Mutations in a minibinder against an Actinomycetes thioesterase domain-containing protein

Target, a thioesterase domain-containing protein from Actinomycetes: MREPFRTRIKVRHYELDTLGHLNHAVYHSYGEVSRLELMELAGGLNSGMRDANLAFVLLESHIVFRRELRAGDVVDVTCDAKFGTGKTFHMDSNIYKVDGTLSAEITCTLGLMDLERRKLVDDPRGRIERAGVDLKVLSTSE

Starting binder: SDSGFPRGEITFKVVLNEDLEVDLEDLIEAQDEAMARLDDAKSSGLLAVPGEFVIEVPNDDGDVAAKVEVTWKPE

Folding the sequences together gives this model.
């Protein structure tokens, strides 16, 4: 079983609320960082997607907050894609402190926008693969 | 929570009207606004109780082509 992609982030002081905790909205941003780095690694941010007039769209982000984070904390943010049969797919993330403590769980539902039509495409998995995206890099289940 | 950290859940959801076109830049702006309003709600202590808000995304004709819905539920 392959381990999911992960990005290491150190919490910075300017990301904190007035109580010294990572702002709740910034947890969402950490998930986005890991997701975008994974997409870049898989070729999802390259000219193939631009030439095809395709863009990823975040359609839902569900976040469960379990532990606060403070300045100087170091976390690993995972990301793994899972494709279904419809217009949407998932790119879920977990945020772990380096000691293994689960700080947050992020479930993201994405679609693929056809920028010419301004609508979601029907087969995002097939379409991104044809645009040059490496599905085995994006997803441990591919 | 310990020291004022609201445990719980937050959902950011984009609801598209599949019959209408949506401008991706307008959708992104609405999602950014939703994040800013969530940050303000945290700073104001509003995340300590359940709540929600909606940002509508109109098309060029003024019809609502999408909505960004944010809900939160403290533990």
């Amino acid at each position: 079983m392959r381990e999911p992609f992960r990005t290491r982030i150190k919490v910075r002081h300017y990301e904190l609320d007035t109580l010294g905790h990572l702002n709740h909205a910034v947890y969402h941003s950490y998930g986005e960082v890991s997701r975008l780095e994974l997409m870049e690694l898989a070729g999802g941010l390259n000219s193939g997607m631009r030439d095809a007039n395709l863009a990823f769209v975040l359609l839902e982000s569900h976040i469960v907050f379990r532990r606060e984070l403070r300045a100087g904390d170091v976390v690993d943010v995972t990301c793994d894609a899972k494709f279904g049969t419809g217009k949407t797919f998932h790119m879920d993330s977990n945020i772990y402190k380096v000691d293994g403590t689960l700080s947050a769980e992020i479930t993201c539902t994405l679609g693929l926008m056809d920028l010419e039509r301004r609508k979601l495409v029907d087969d995002p998995r097939g379409r991104i693969e044809r645009a040059g995206v490496d599905l085995k890099v994006l997803s441990t289940s591919e | 929570s310990d020291s004022g950290f609201p445990r719980g859940e937050i959902t950011f959801k984009v609801v598209l009207n599949e019959d209408l076109e949506v401008d991706l830049e307008d959708l992104i702006e609405a999602q950014d606004e939703a994040m800013a309003r969530l940050d303000d709600a945290k700073s104001s202590g509003l995340l300590a109780v359940p709540g929600e808000f909606v940002i509508e995304v109109p098309n060029d004709d003024g019809d609502v082509a999408a909505k960004v819905e944010v809900t939160w539920k403290p533990e």

All structures and binding outcomes here are predictions from modelled complexes, not measurements.

1. Problem: Is the S3W/E9L mutant predicted to bind the target worse than the starting design, our first baseline? Solution: Yes, it is predicted to be worse. On the binder's first strand, E9 hydrogen-bonds to target H62 and rests against target V64, whereas leucine keeps only a packing contact with H62. Binder loop position 3 merely grazes target H21 as either serine or tryptophan. The lost hydrogen bond is therefore the likelier cause, though the two mutations are not tested apart.

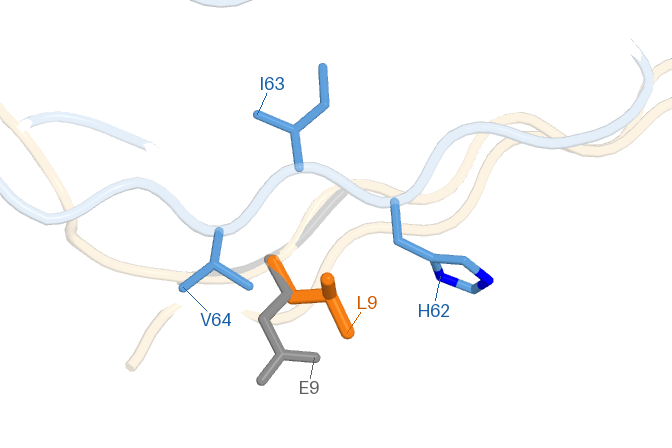
E9L beside target H62, I63 and V64, with the old side chain gray, the new one orange and target residues blue. Only one of the repeated predictions is pictured each time, with dashes for its possible hydrogen bonds; the text follows the consensus of the predictions, so the two can differ.

2. Problem: True or false: with D60L, the binder is no longer expected to bind as well as the baseline. Solution: False; it is expected to bind about as well. This binder loop position has no stable contact with the target as aspartate or leucine, which may be why removing its charge matters little.

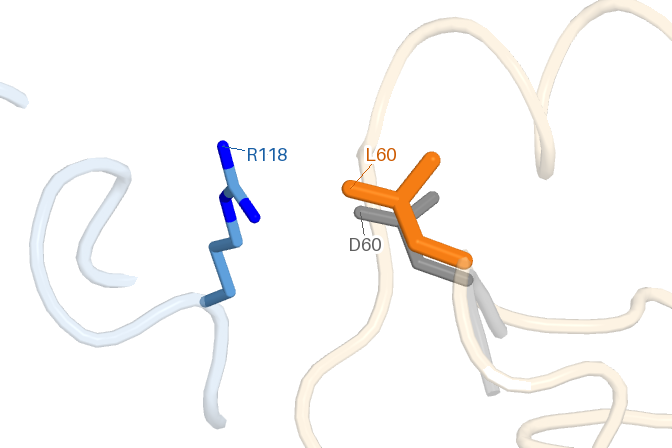
D60L, shown with target R118.

3. Problem: Predict the effect of G8L/E21Q on complex formation. Solution: It is predicted to be essentially unaffected. Binder L8, on the first strand, keeps glycine's backbone hydrogen bond with target F65 and adds packing against target H24 and F65. In a binder loop, Q21 still lies against target R118 and now hydrogen-bonds to it and to the target R117 backbone. Losses may offset these gains: binder F5 leaves target H21 and Y27, and binder P6 loses its backbone hydrogen bond to target H24.

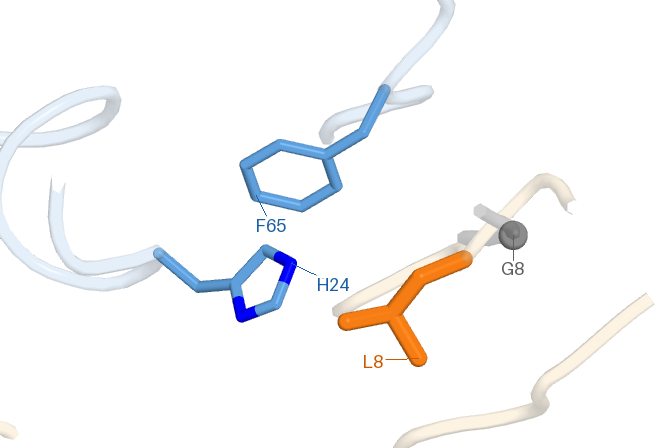
G8L beside target H24 and F65.

4. Problem: Is P6T/G8I predicted to bind worse than the baseline? Solution: No, the prediction is about the same. Like leucine, isoleucine at binder position 8 lies against target H24 and F65 and preserves the backbone pairing. However, T6 in the preceding loop gives up proline's contacts with target H24, and binder F5 and L47 also leave that histidine. A larger residue at position 8 again seems to come with an exchange of contacts.

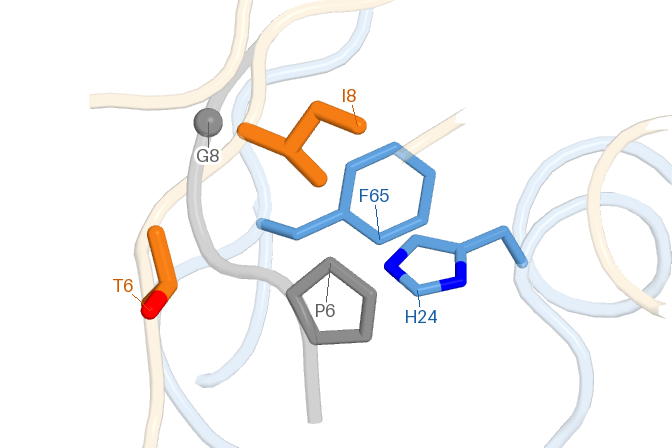
G8I and P6T with target H24 and F65.

5. Problem: True or false: L20Y lowers predicted binding relative to the baseline. Solution: False; predicted binding is much the same. Leucine and tyrosine in this binder loop both only brush target K119, so the ring finds little to rest on. A new backbone hydrogen bond from binder E18 to target K119 brings no evident benefit.

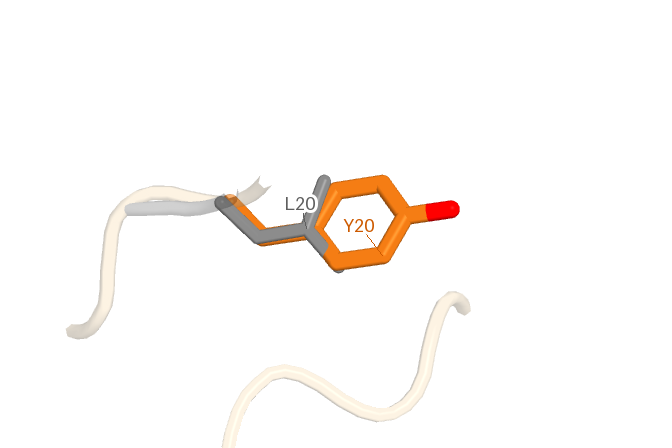
L20Y, with no target residue near enough to draw.

6. Problem: Predict how K42D affects complex formation. Solution: Complex formation is predicted to be favoured, and this mutant becomes the baseline. On the binder's first helix, K42 forms a salt bridge with target D17 and both touches and hydrogen-bonds to target H24. Aspartate keeps those H24 contacts, adds a hydrogen bond to the H24 backbone and packs against target N23. A short carboxylate is well suited to accepting a bond from a backbone amide. That fit plausibly outweighs the lost salt bridge, the like charge now near target D17 and the loss of contact between binder F5 and target R67.

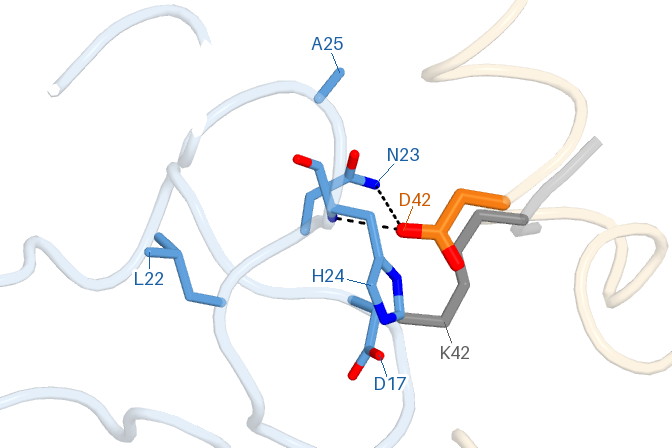
K42D among target D17, L22, N23, H24 and A25.

7. Problem: Is S1H/E9D predicted to bind worse than the baseline, which now carries K42D? Solution: No, it is predicted to be roughly equivalent. The binder's first residue goes from grazing target E68 to grazing target R70. On the binder strand, D9 retains the hydrogen bond to target H62 and also touches target V64. Set beside E9L, this suggests that H62 suits an acidic partner of either length.

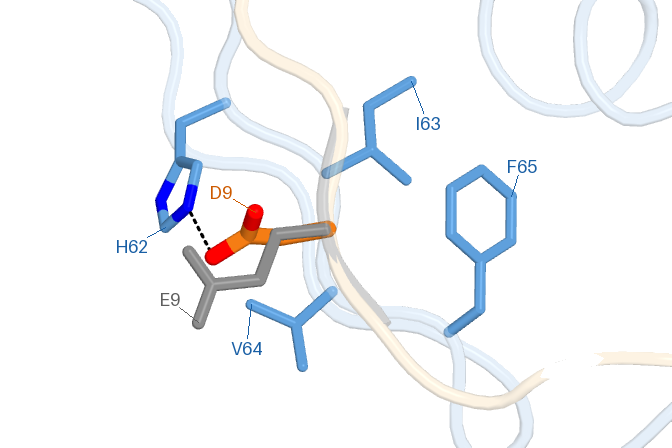
E9D with target H62, I63, V64 and F65.

8. Problem: True or false: with L24I, modelled binding falls below the baseline. Solution: False; modelled binding stays about level. On the binder's first helix, isoleucine keeps leucine's contact with target L115 and also reaches target V57. This nonpolar patch appears to accept either shape.

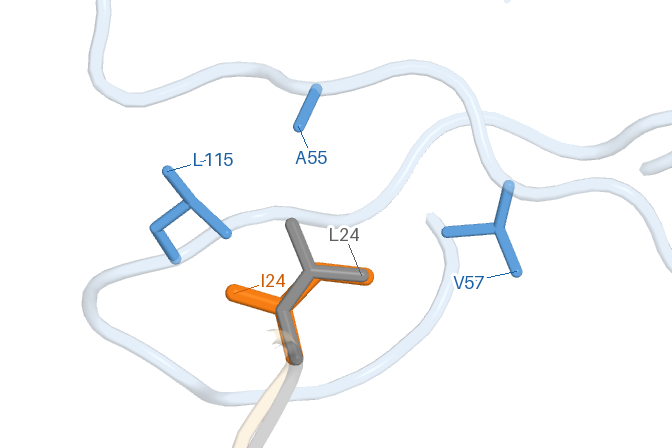
L24I near target A55, V57 and L115.

9. Problem: Predict the outcome of F5R for complex formation. Solution: Little change is predicted. Binder loop residue F5 lies against target H24 and F65, while arginine only skims target F65 and R66. Binder I10 also loses contact with target H24, and binder D39 gains a backbone hydrogen bond to target N23. Despite its contacts, the aromatic ring seems dispensable.

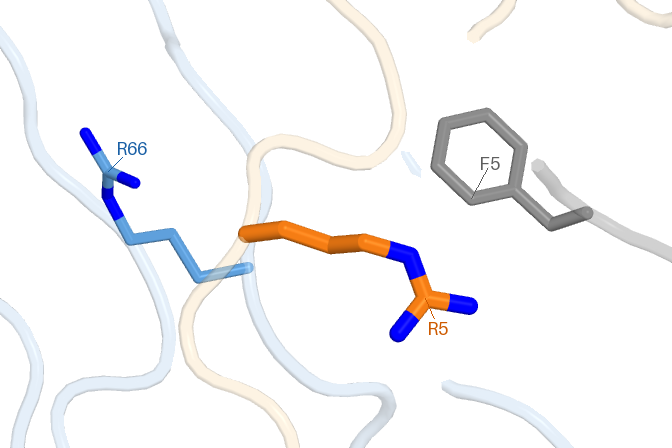
F5R near target R66, with the old binder laid onto the new pose.

10. Problem: Is T11H expected to bind worse than the baseline? Solution: No, it is expected to be comparable. On the binder's first strand, threonine touches target E60; histidine keeps that contact, hydrogen-bonds to E60 and reaches target H62. The new bond may do little more than replace bonds these polar groups would make with water.

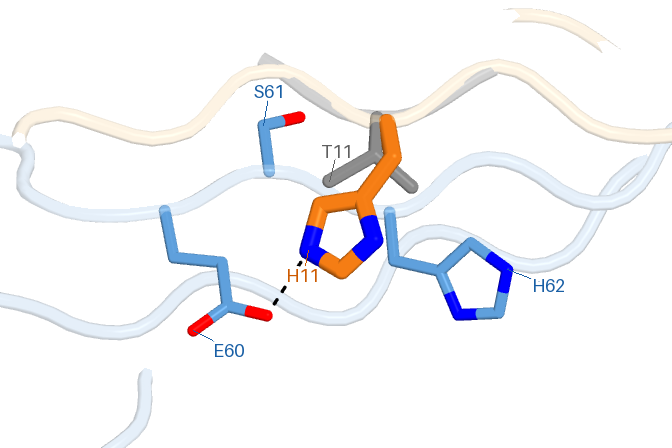
T11H beside target E60, S61 and H62.

11. Problem: True or false: the E21D mutant is predicted to bind less well than the baseline. Solution: False; it is predicted to bind about equally well. The shorter acid in this binder loop stays against target R118 and forms a salt bridge with target K119. Binder L20 gains a backbone hydrogen bond to that lysine, while binder V22 loses its backbone pairing with target R118. The loop appears to swap one attachment for another.

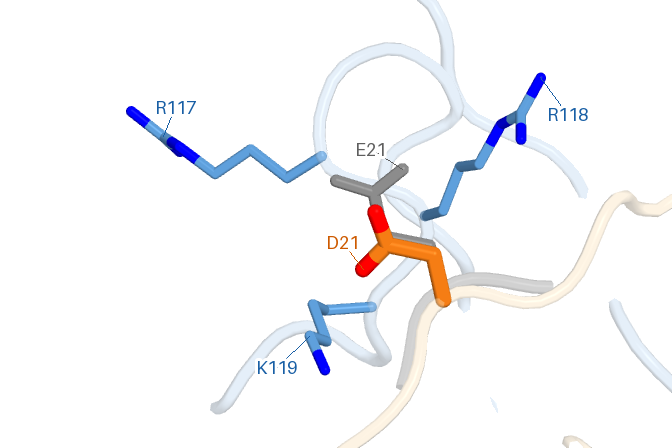
E21D with target R117, R118 and K119.

12. Problem: Predict what F5R/V22E does to complex formation. Solution: Complex formation is predicted to be strongly disfavoured. Binder R5 loses the ring's packing against target H24 and F65 and only grazes target E68. Binder loop residue E22 loses valine's backbone pairing with target R118, and binder F12 leaves target H28. Since F5R alone changes little, suspicion falls on V22E, by itself or in combination. The same backbone bond disappears harmlessly with E21D, so the trouble may lie in putting a charge where a nonpolar side chain sits.

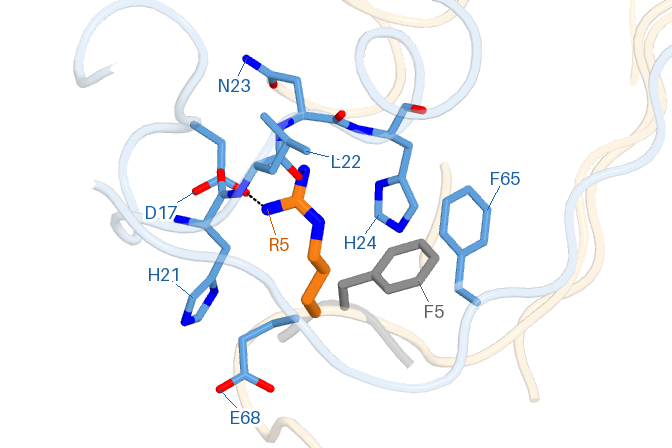
F5R with target residues including H21, H24, F65 and E68.

13. Problem: Is D2K predicted to bind worse than the baseline? Solution: No, the two are predicted to be similar. Neither aspartate nor lysine makes a lasting target contact from this loop at the binder's N terminus, so the reversed charge probably has nothing to act on.

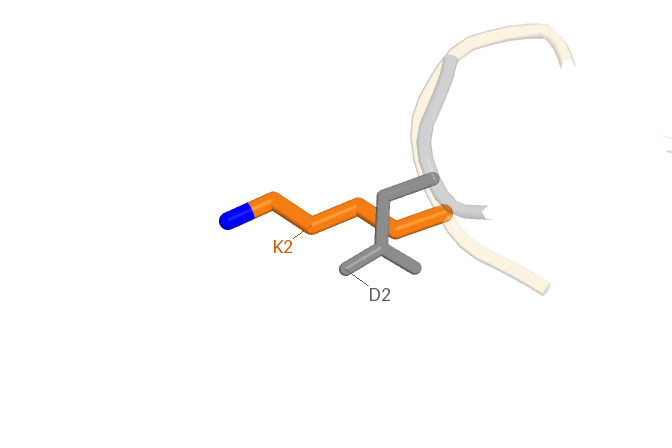
D2K, with no target residue close enough to show.

14. Problem: True or false: with V14Y, the binder is no longer predicted to bind as well as the baseline. Solution: True, it is predicted to bind less well. On the binder's first strand, V14 pairs its backbone with target L59 and packs against that residue. Tyrosine keeps both interactions and adds target L58, while binder D39 gains a backbone hydrogen bond to target N23. These contacts do not explain the decline; perhaps the large ring fits less comfortably than compact valine.

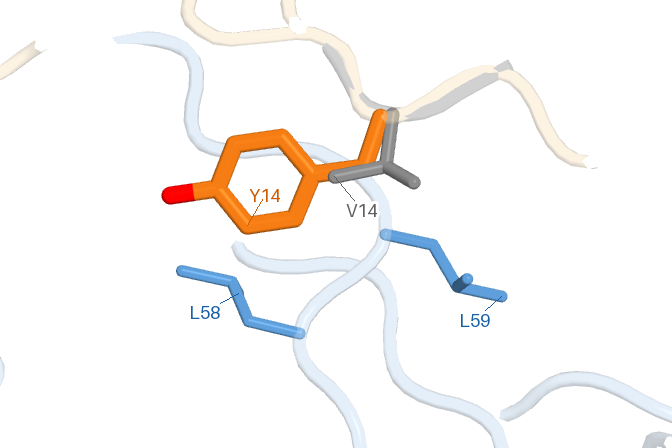
V14Y beside target L58 and L59.

15. Problem: Predict the effect of P6V on complex formation. Solution: Complex formation is predicted to be favoured, so P6V joins K42D in the baseline. In the K42D design, binder P6 has no stable target contact, whereas V6 makes a backbone hydrogen bond to target H24. Binder F5 also regains target R67, and binder D39 forms a backbone hydrogen bond to target N23. Removing proline's rigid ring may let this loop settle better against the target.

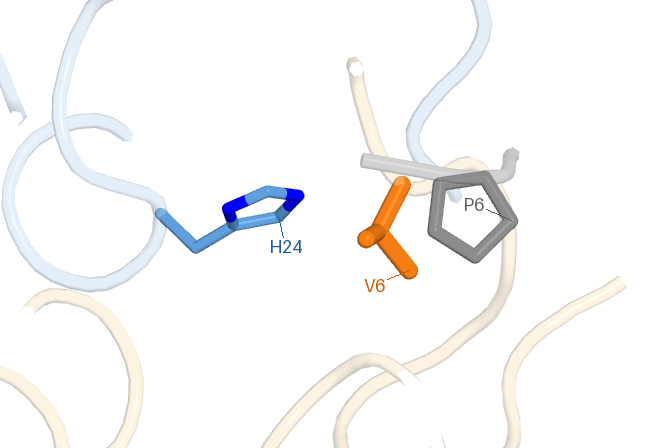
P6V next to target H24.

16. Problem: Is L24F expected to bind worse than the P6V/K42D baseline? Solution: No, it is expected to be about equivalent. Binder helix residue L24 here touches target M113 and L115, and phenylalanine extends the contact to target A55 and V57. As with isoleucine, covering more of this hydrophobic patch brings no clear advantage.

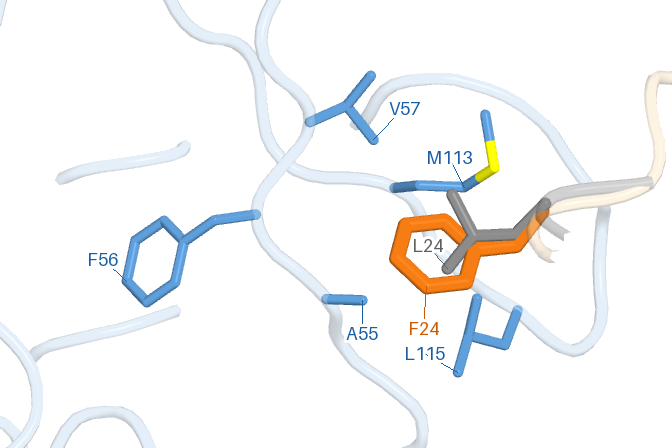
L24F among target A55, F56, V57, M113 and L115.

17. Problem: True or false: F12G weakens predicted binding relative to the baseline. Solution: False; predicted binding is roughly unchanged. Glycine on the binder's first strand loses the ring's packing against target H28 and S61 but keeps the backbone pairing with S61. Binder V22 loses its contacts with target M113 and R118, while binder L24 gains target V57. At position 12, the backbone may matter more than the ring.

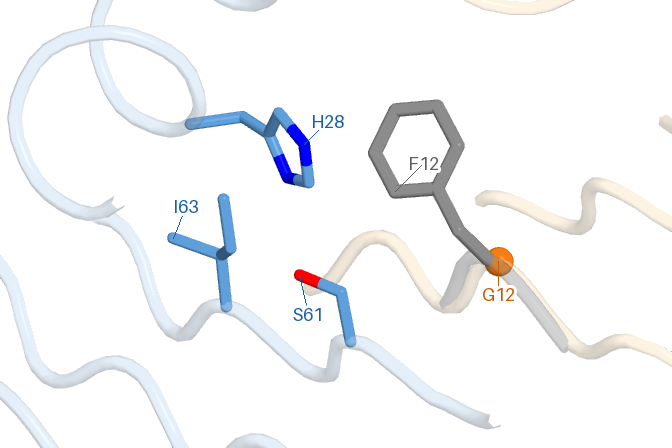
F12G with target H28, S61 and I63.

18. Problem: Predict how V22I affects complex formation. Solution: It is predicted to be largely unaffected. Like valine, isoleucine in this binder loop rests against target M113 and pairs its backbone with target R118. The contrast with glutamate supports a preference for a nonpolar side chain here.

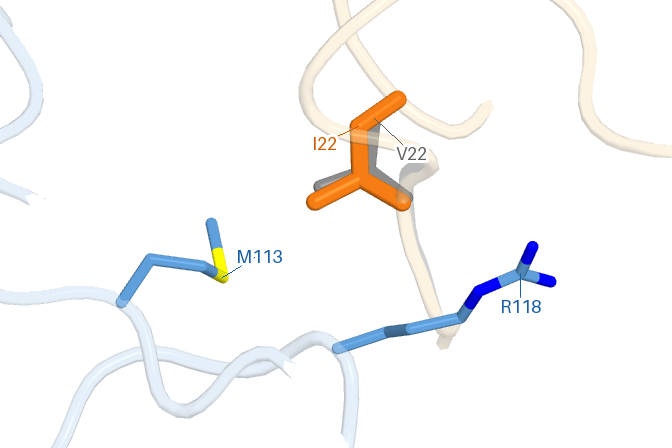
V22I beside target M113 and R118.

19. Problem: Is F12I/M35L predicted to bind worse than the baseline? Solution: No, it is predicted to bind better, and both mutations are kept. Binder strand residue I12 retains contact with target H28 and backbone pairing with target S61, but no longer packs against that serine. On the binder helix, L35 also stays against target H28, while both it and binder L38 leave target A25. Elsewhere, binder T11 gains a hydrogen bond to target H62, binder L24 reaches target V57, and binder D42 touches target D17. The two branched side chains may seat strand and helix better around target H28, but neither mutation can be credited alone.

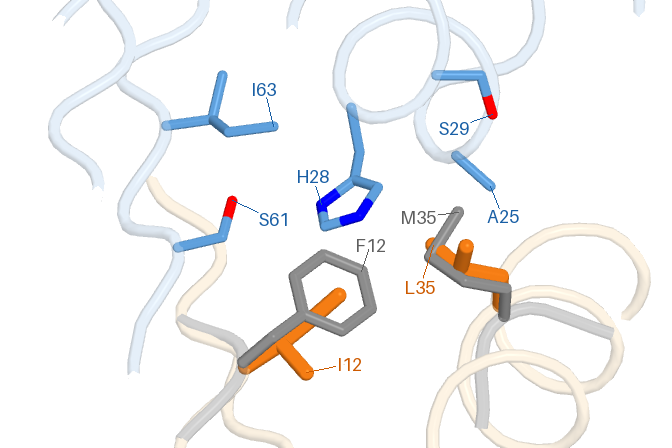
F12I and M35L with target A25, H28, S29, S61 and I63.

The best design overall carries P6V/F12I/M35L/K42D. It is predicted to bind far better than the start, and its interface is modelled with confidence.

Final binder: SDSGFVRGEITIKVVLNEDLEVDLEDLIEAQDEALARLDDADSSGLLAVPGEFVIEVPNDDGDVAAKVEVTWKPE

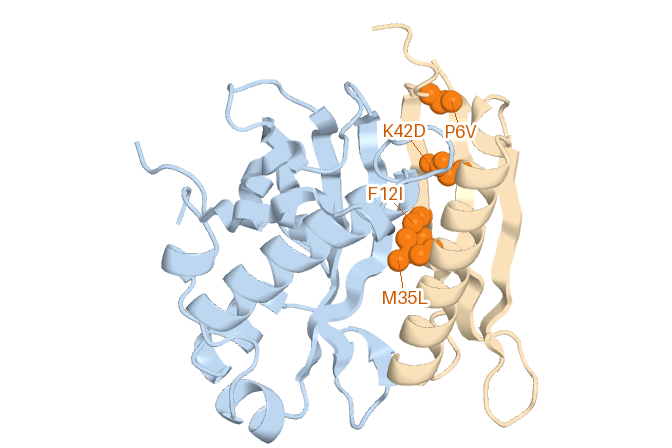
The whole final complex, with the target pale blue, the binder pale orange and side chains that differ from the start as orange spheres.

What does this target want from a binder? The predictions favour a strand whose positions 8, 10, 12 and 14 pair backbone to backbone with target F65, I63, S61 and L59, respectively. Along that binder strand, they favour compact valine at 14 and appear to prefer an acid at 9 that can hydrogen-bond to target H62. On the binder helix, they favour aspartate over lysine at 42, against target N23 and H24. Valine is preferred to proline at binder loop position 6, also beside target H24, and binder I12 and L35 are favoured as a pair against target H28.

Near target M113 and L115, the predictions accept several nonpolar residues: valine or isoleucine at binder position 22, and leucine, isoleucine or phenylalanine at 24. They argue against tyrosine at binder position 14 and, on the evidence of double mutants, against glutamate at 22 and probably leucine at 9. Changes at binder positions 1, 2, 20 and 60, which hardly meet the target, offer little, and extra contacts alone are no assurance of better predicted binding.